A lone tryptophan sits among the helices that form the binding site on HTH_17 from Tuwongella immobilis, the target of the nanobody described here. All structures and outcomes are predictions from a structural model, plausible but untested by experiment.

Target sequence: MAKIAELKKPDEVPKLTLRCDELARAMGISVISVRRLVKNTDIPKVRLPGSRVIIFPLAEVQEWLSRQVTKGGEANG

Starting binder sequence: QVQLVESGGGLVQAGGSLRLSCAASGYIDDVLAYGWFRQAPGKEREGVAAMLSIGGYTLYADSVKGRFTISRDKGKNTVYLQMDSLKPEDTATYYCAALGLDDNSGLTQHWGQGTQVTVSS

The two are predicted to dock like this:
């Protein structure tokens, strides 16, 4: 079950998950833009149980972004 | 919005090289990736190369791996496509693209006007 693996990431594997501000720095966009991305897209993320904290699995985000770039080849411009 | 202007296309002999440039301007703070696409007459537009905002990760079509290199100028909002060992099959209109955040659709792709590359045998 993928959710079980995601639940363990923040306490076991440094730098495999990013908080919102870390993702913003990694992407070169503002924190506000990350929040808009979360609101308006299906970017991979995990809400920790019993918490308001959202974390972003780095490898899944990279793969997701790669797919979005491929979809962009179909843009109606 | 994002504006993209390509340059550097032209006519070149097979085996030759060209370097395409894409100058990005406007609201580029929300761009998550830059890419190059191409379209030959009678064919579908295809992705050639991309550079993701995260870690500078790059992607290439199998047909251009080892011959084409995407890069970026750190001091300018300019993306390049170095094309080496060009073949007649590389003849196409090449488009720069930027994937940006959009509040309506989530993400949107912005396109340049295109630059023609013609490789003669």
């Amino acid at each position: 079950m993928a959710k079980i693996a995601e639940l363990k990431k923040p306490d076991e594997v440094p730098k495999l998950t990013l908080r919102c501000d870390e993702l913003a720095r990694a992407m070169g966009i503002s924190v506000i833009s990350v929040r808009r991305l979360v609101k308006n897209t299906d970017i991979p993320k995990v809400r920790l149980p019993g918490s308001r904290v959202i974390i972003f699995p780095l490898a899944e985000v990279q793969e997701w972004l790669s797919r979005q770039v491929t979809k962009g080849g179909e843009a109606n411009g | 919005q994002v504006q993209l202007v390509e340059s550097g296309g032209g006519l070149v002999q097979a085996g030759g090289s060209l370097r395409l440039s894409c100058a990005a301007s406007g609201y580029i703070d929300d761009v998550l990736a830059y890419g190059w696409f191409r379209q030959a007459p009678g064919k579908e537009r295809e992705g050639v190369a991309a550079m993701l905002s995260i870690g500078g990760y790059t992607l290439y079509a199998d047909s251009v791996k080892g011959r084409f290199t995407i890069s970026r100028d750190k001091g300018k909002n300019t993306v390049y496509l170095q094309m080496d060992s060009l073949k007649p099959e590389d003849t196409a209109t090449y488009y720069c693209a930027a994937l940006g955040l959009d509040d309506n659709s989530g993400l949107t792709q912005h396109w340049g006007q295109g630059t023609q590359v013609t490789v003669s045998s």

Numbering is sequential along each chain and follows no antibody scheme. Each variant is compared with the parent sequence, meaning the best design up to that point, and all mutations are in the binder.

The first variant combines I54R and Y57L in CDR2 with L101Y in CDR3. Ile54 rests against target Met27, Val61, Gln62 and Leu65, Leu101 against target Ser33, Arg36 and Leu37, and Tyr57 has no consistent contact. Much weaker binding is computed. No reliable pose emerges, perhaps because arginine brings a charge to a largely nonpolar patch, though the three effects cannot be separated.

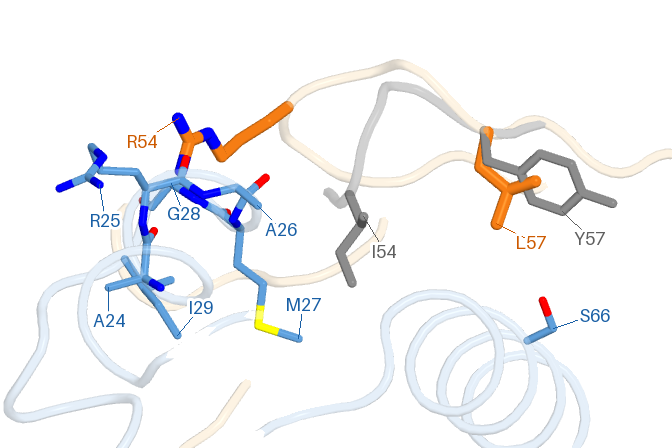
I54R and Y57L overlaid on the parent pose near target Met27 and Ser66, with old side chains gray, new ones orange and target residues blue. Only one of the repeated predictions is pictured each time, with dashes for its possible hydrogen bonds; some don't hold up in repeat predictions, and the text doesn't count them.

S53M and I54F replace Ser53, which touches target Met27, and the neighboring Ile54. Predicted affinity goes up, and this variant becomes the parent sequence. Met53 only grazes the target, whereas Phe54 gives up target Leu65 but adds Leu18, Leu23, Ala26 and Leu58. Binder Tyr57 also meets target Gln62. Fuller coverage of the nonpolar patch may explain the gain, which belongs to the pair.

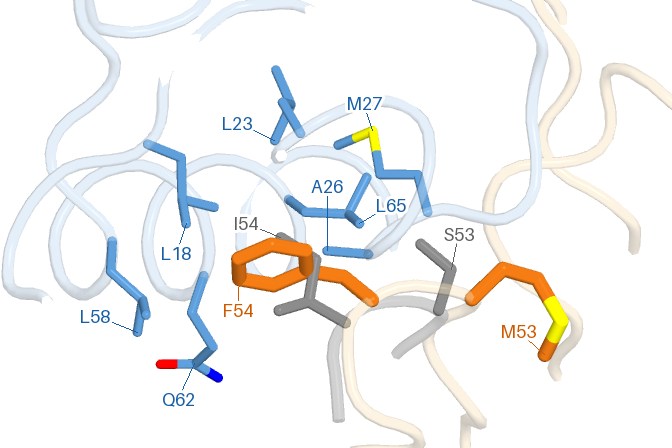
S53M and I54F with target Leu18, Leu23, Met27 and Leu58.

L101Q and D103Y alter the two CDR3 residues at target Arg36: Leu101 lies against it, while Asp103 forms a salt bridge to it and a hydrogen bond to target Asn40. Modelled binding drops sharply. The binder cannot be placed with confidence, plausibly because a nonpolar contact and a complementary charge disappear together.

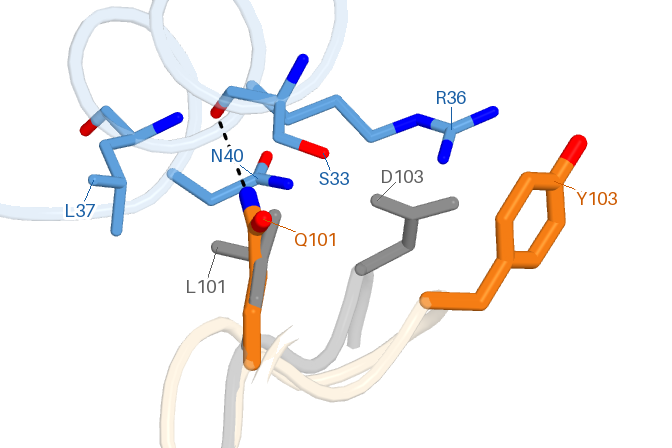
L101Q and D103Y with target Arg36, Leu37 and Asn40.

T58N and G106S change Thr58, which has no stable partner, and Gly106, which brushes target Asn40 and Thr41. Judged against the parent sequence, the pair confers greatly diminished predicted binding. Neither new residue engages the target, and despite added contacts with target Gln62 and Val69, binder Asp103 loses both its polar links. Glycine may allow a loop shape that positions this aspartate.

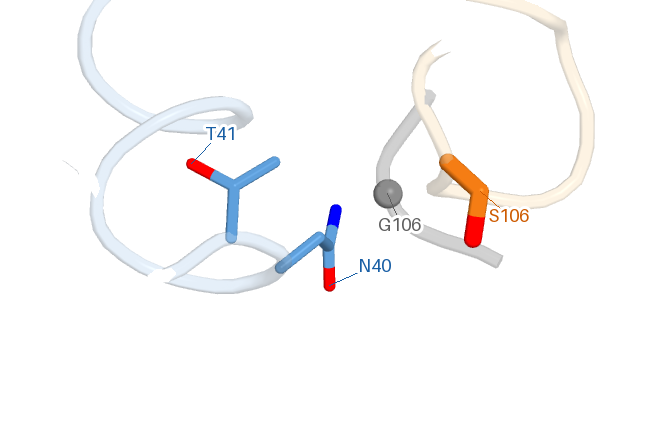
G106S beside target Asn40 and Thr41.

M53Y replaces a methionine in light contact with target Ala26, Met27 and Gly28. The binder is now expected to bind far less readily. No dependable pose is found; a rigid ring may not fit where serine or flexible methionine does.

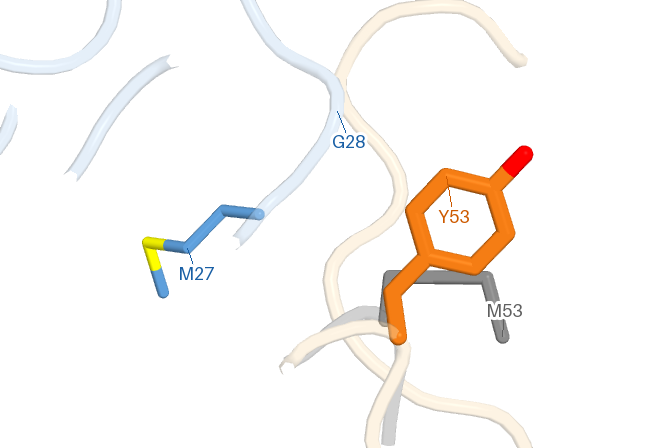
M53Y beside target Met27 and Gly28.

G56D, T58I and D103Y change two CDR2 residues without regular contacts, along with the aspartate that holds target Arg36 and Asn40. Where these are made, predicted affinity falls steeply. The placement is uncertain, and loss of the salt bridge is a likely contributor, although D103Y again has companions.

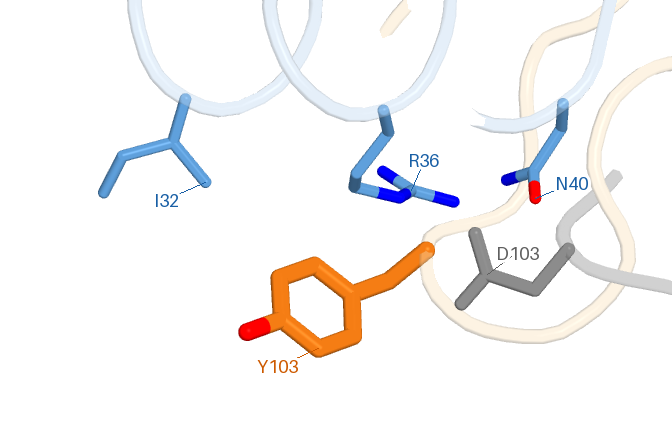
D103Y overlaid on the parent pose near target Arg36 and Asn40.

L101P alone replaces the leucine that spans target Ser33, Arg36 and Leu37. The computed result is much weaker binding. Proline keeps only Leu37 of these, and a new contact between binder Ala50 and target Val69 does not compensate. Proline probably lacks the reach of leucine and may also constrain CDR3.

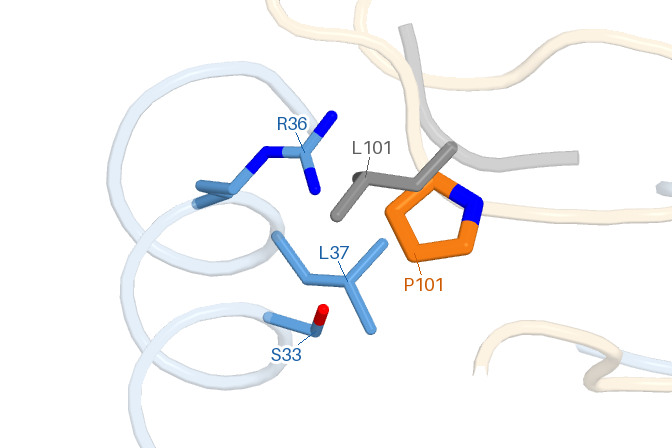
L101P with target Ser33, Arg36 and Leu37.

L52T and G55V affect Leu52, which lies on target Leu65 and Val69, and Gly55, which skims target Ala26. Predicted affinity goes down by a wide margin. With no clear pose, the cause is conjectural: threonine may be too short, or valine may strain the CDR2 turn.

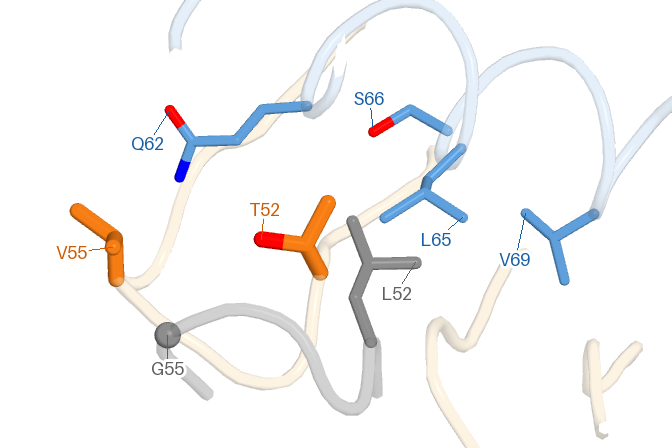
L52T and G55V near target Gln62, Leu65 and Val69.

L32K substitutes the CDR1 leucine that nestles among target Ile29, Leu37 and Leu65. Given this mutation, modelled binding drops. Lys32 instead hydrogen bonds to the backbone of target Met27, the binder shifts, and its Asp30 loses target Ser33 and Arg36. The hydrophobic cluster appears to be a poor home for a charge.

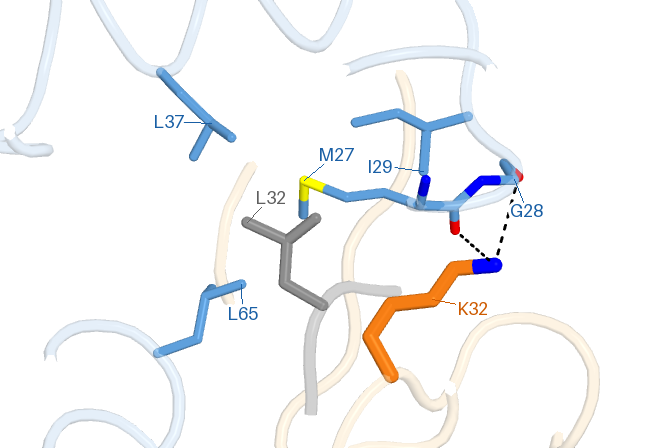
L32K with target Met27, Ile29, Leu37 and Leu65.

G106K and Q109N change two lightly engaged residues, Gly106 near target Asn40 and Thr41, and Gln109 near target Val69 and Gly72. Relative to the parent sequence, they confer diminished predicted binding. Lys106 finds no partner and Asn109 remains peripheral. Target Arg36 gains hydrogen bonds to binder Ser105 and the Asp102 backbone but loses its salt bridges to Asp30 and Asp103, probably a poor exchange.

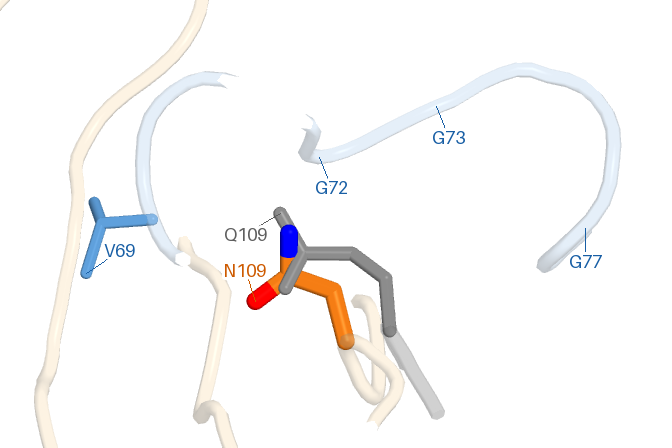
Q109N near target Val69, Gly72 and Gly73.

L32H and L99G remove the leucine in the hydrophobic cluster and another that leans on target Gln68 and Val69. The binder is predicted to engage the target far less readily. It adopts no convincing pose, presumably because nonpolar packing suffers in two places.

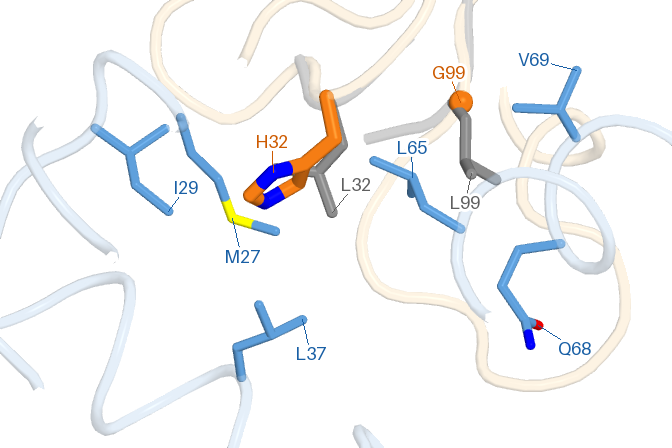
L32H and L99G overlaid on the parent pose near target Ile29, Leu37, Gln68 and Val69.

L52H replaces the CDR2 leucine on target Leu65 and Val69. Modelled affinity climbs, and the mutation is carried forward. His52 keeps Leu65, lies against target Gln62, and hydrogen bonds to the Gln62 backbone and to target Ser66. A polar ring seems to suit this partly polar helix face. Nearby, binder Met53 settles onto target Met27, while Phe54 withdraws from target Leu18, Leu23 and Ala26.

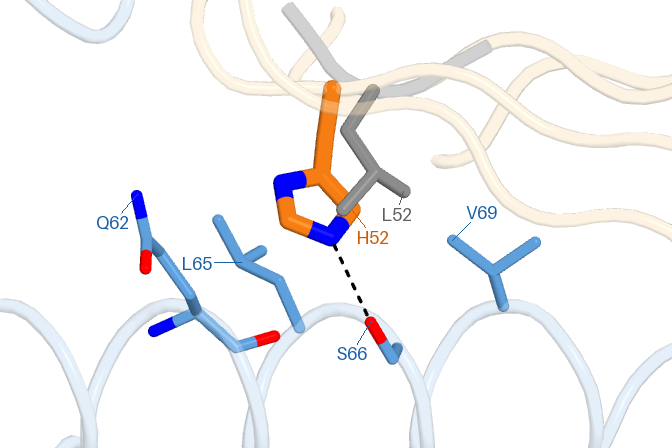
L52H with target Gln62, Leu65, Ser66 and Val69.

L101F and L107P alter the leucine beside target Arg36 and the one covering target Thr41, Trp64 and Gln68. Far weaker binding is computed for the pair. No trustworthy pose results; the ring may crowd its site, or proline may distort CDR3 and uncover the tryptophan.

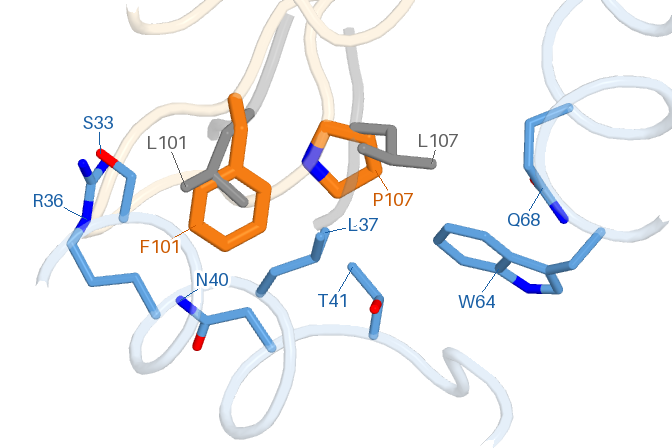
L101F and L107P overlaid on the parent pose near target Arg36, Thr41 and Trp64.

Y34W, F54N and Q109M span all three CDRs. Tyr34 has no persistent contact, Phe54 now touches only target Gly28, and Gln109 meets target Gly72. Predicted affinity goes up, and all three enter the parent sequence. Trp34 still lacks a partner and Asn54 keeps Gly28, while Met109 adds target Val69. That nonpolar contact may help, as may removing an underused aromatic ring, but no single mutation can be credited.

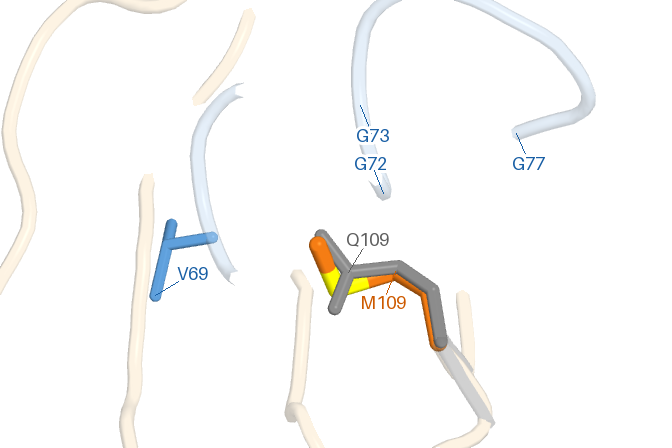
Q109M with target Val69 and Gly72.

N54F, Y57N and M109L change Asn54 at target Gly28, Tyr57 at target Gln62, and Met109 at target Val69 and Gly72. Expected binding drops greatly, and the pose is unresolved. Because earlier parent sequences accommodate Phe54, suspicion falls more on the loss of tyrosine or on the branched leucine.

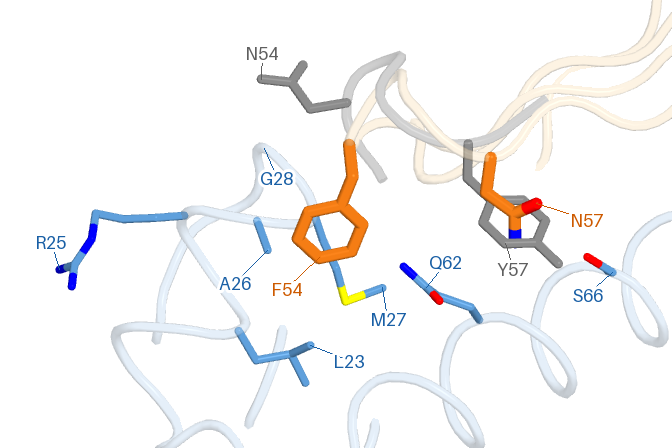
N54F and Y57N overlaid on the parent pose near target Met27, Gly28 and Gln62.

D30S, H52V and N54L replace Asp30, bonded to target Ser33 and Arg36, His52, bonded to target Gln62 and Ser66, and Asn54 at target Gly28. Compared with the parent sequence, they confer reduced predicted binding. Leu54 fills the patch around target Leu23, Met27 and Leu58, but Ser30 and Val52 make none of their predecessors' polar bonds. The added packing apparently cannot repay those losses.

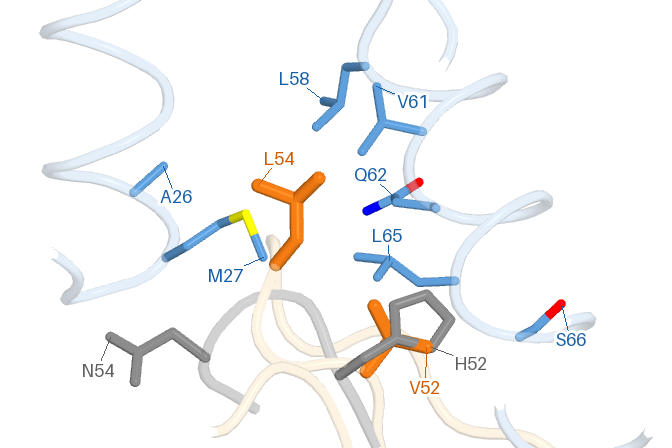
N54L and H52V near target Met27, Leu58, Gln62 and Ser66, with the parent binder overlaid on the new pose.

H52S and M109L replace the histidine at target Gln62, Leu65 and Ser66 and the methionine at target Val69 and Gly72. The modelled binder now binds much less readily. No firm pose is obtained. Serine may be too short to reproduce the bonds of histidine, and leucine may fit less well than methionine.

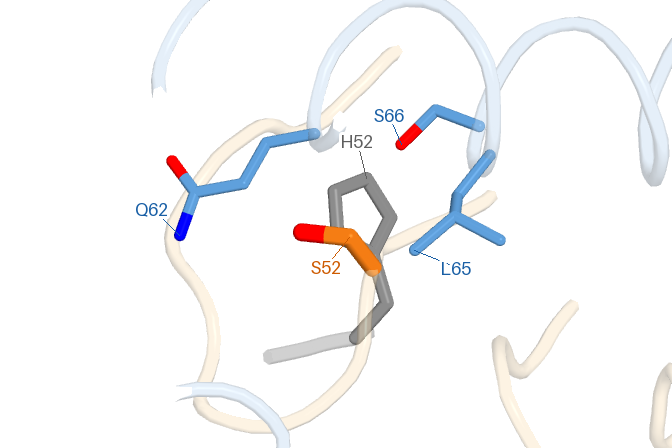
H52S with target Gln62, Leu65 and Ser66.

The best design overall carries Y34W, L52H, S53M, I54N and Q109M. Its interface is modelled with confidence, and its predicted binding is far better than that of the starting binder.

Final binder sequence: QVQLVESGGGLVQAGGSLRLSCAASGYIDDVLAWGWFRQAPGKEREGVAAMHMNGGYTLYADSVKGRFTISRDKGKNTVYLQMDSLKPEDTATYYCAALGLDDNSGLTMHWGQGTQVTVSS

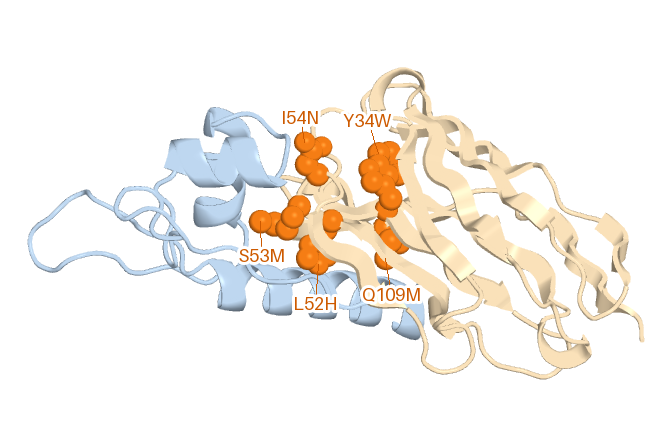
The final complex, with the target pale blue, the binder pale orange and side chains that differ from the start as orange spheres.

The predictions favor a binder that meets the nonpolar face of this target with leucines: Leu32 on target Ile29, Leu37 and Leu65, Leu101 along target Arg36 and Leu37, Leu99 on target Gln68, and Leu107 over target Trp64. Single mutations support the first two, while the others are changed only in combinations. The predictions also favor acidic side chains at binder positions 30 and 103, both paired with target Arg36.

Along the target helix from Gln62 to Gly72, the preferred residues are a histidine at binder position 52, which both packs and hydrogen bonds, and, less certainly, a methionine at 109. Methionine suits position 53, whereas position 54 can be nonpolar or polar depending on its neighbors. The changes to avoid are lysine at 32, tyrosine at 53, proline at 101 and those that cost the salt bridges to target Arg36, which may include replacing binder Gly106.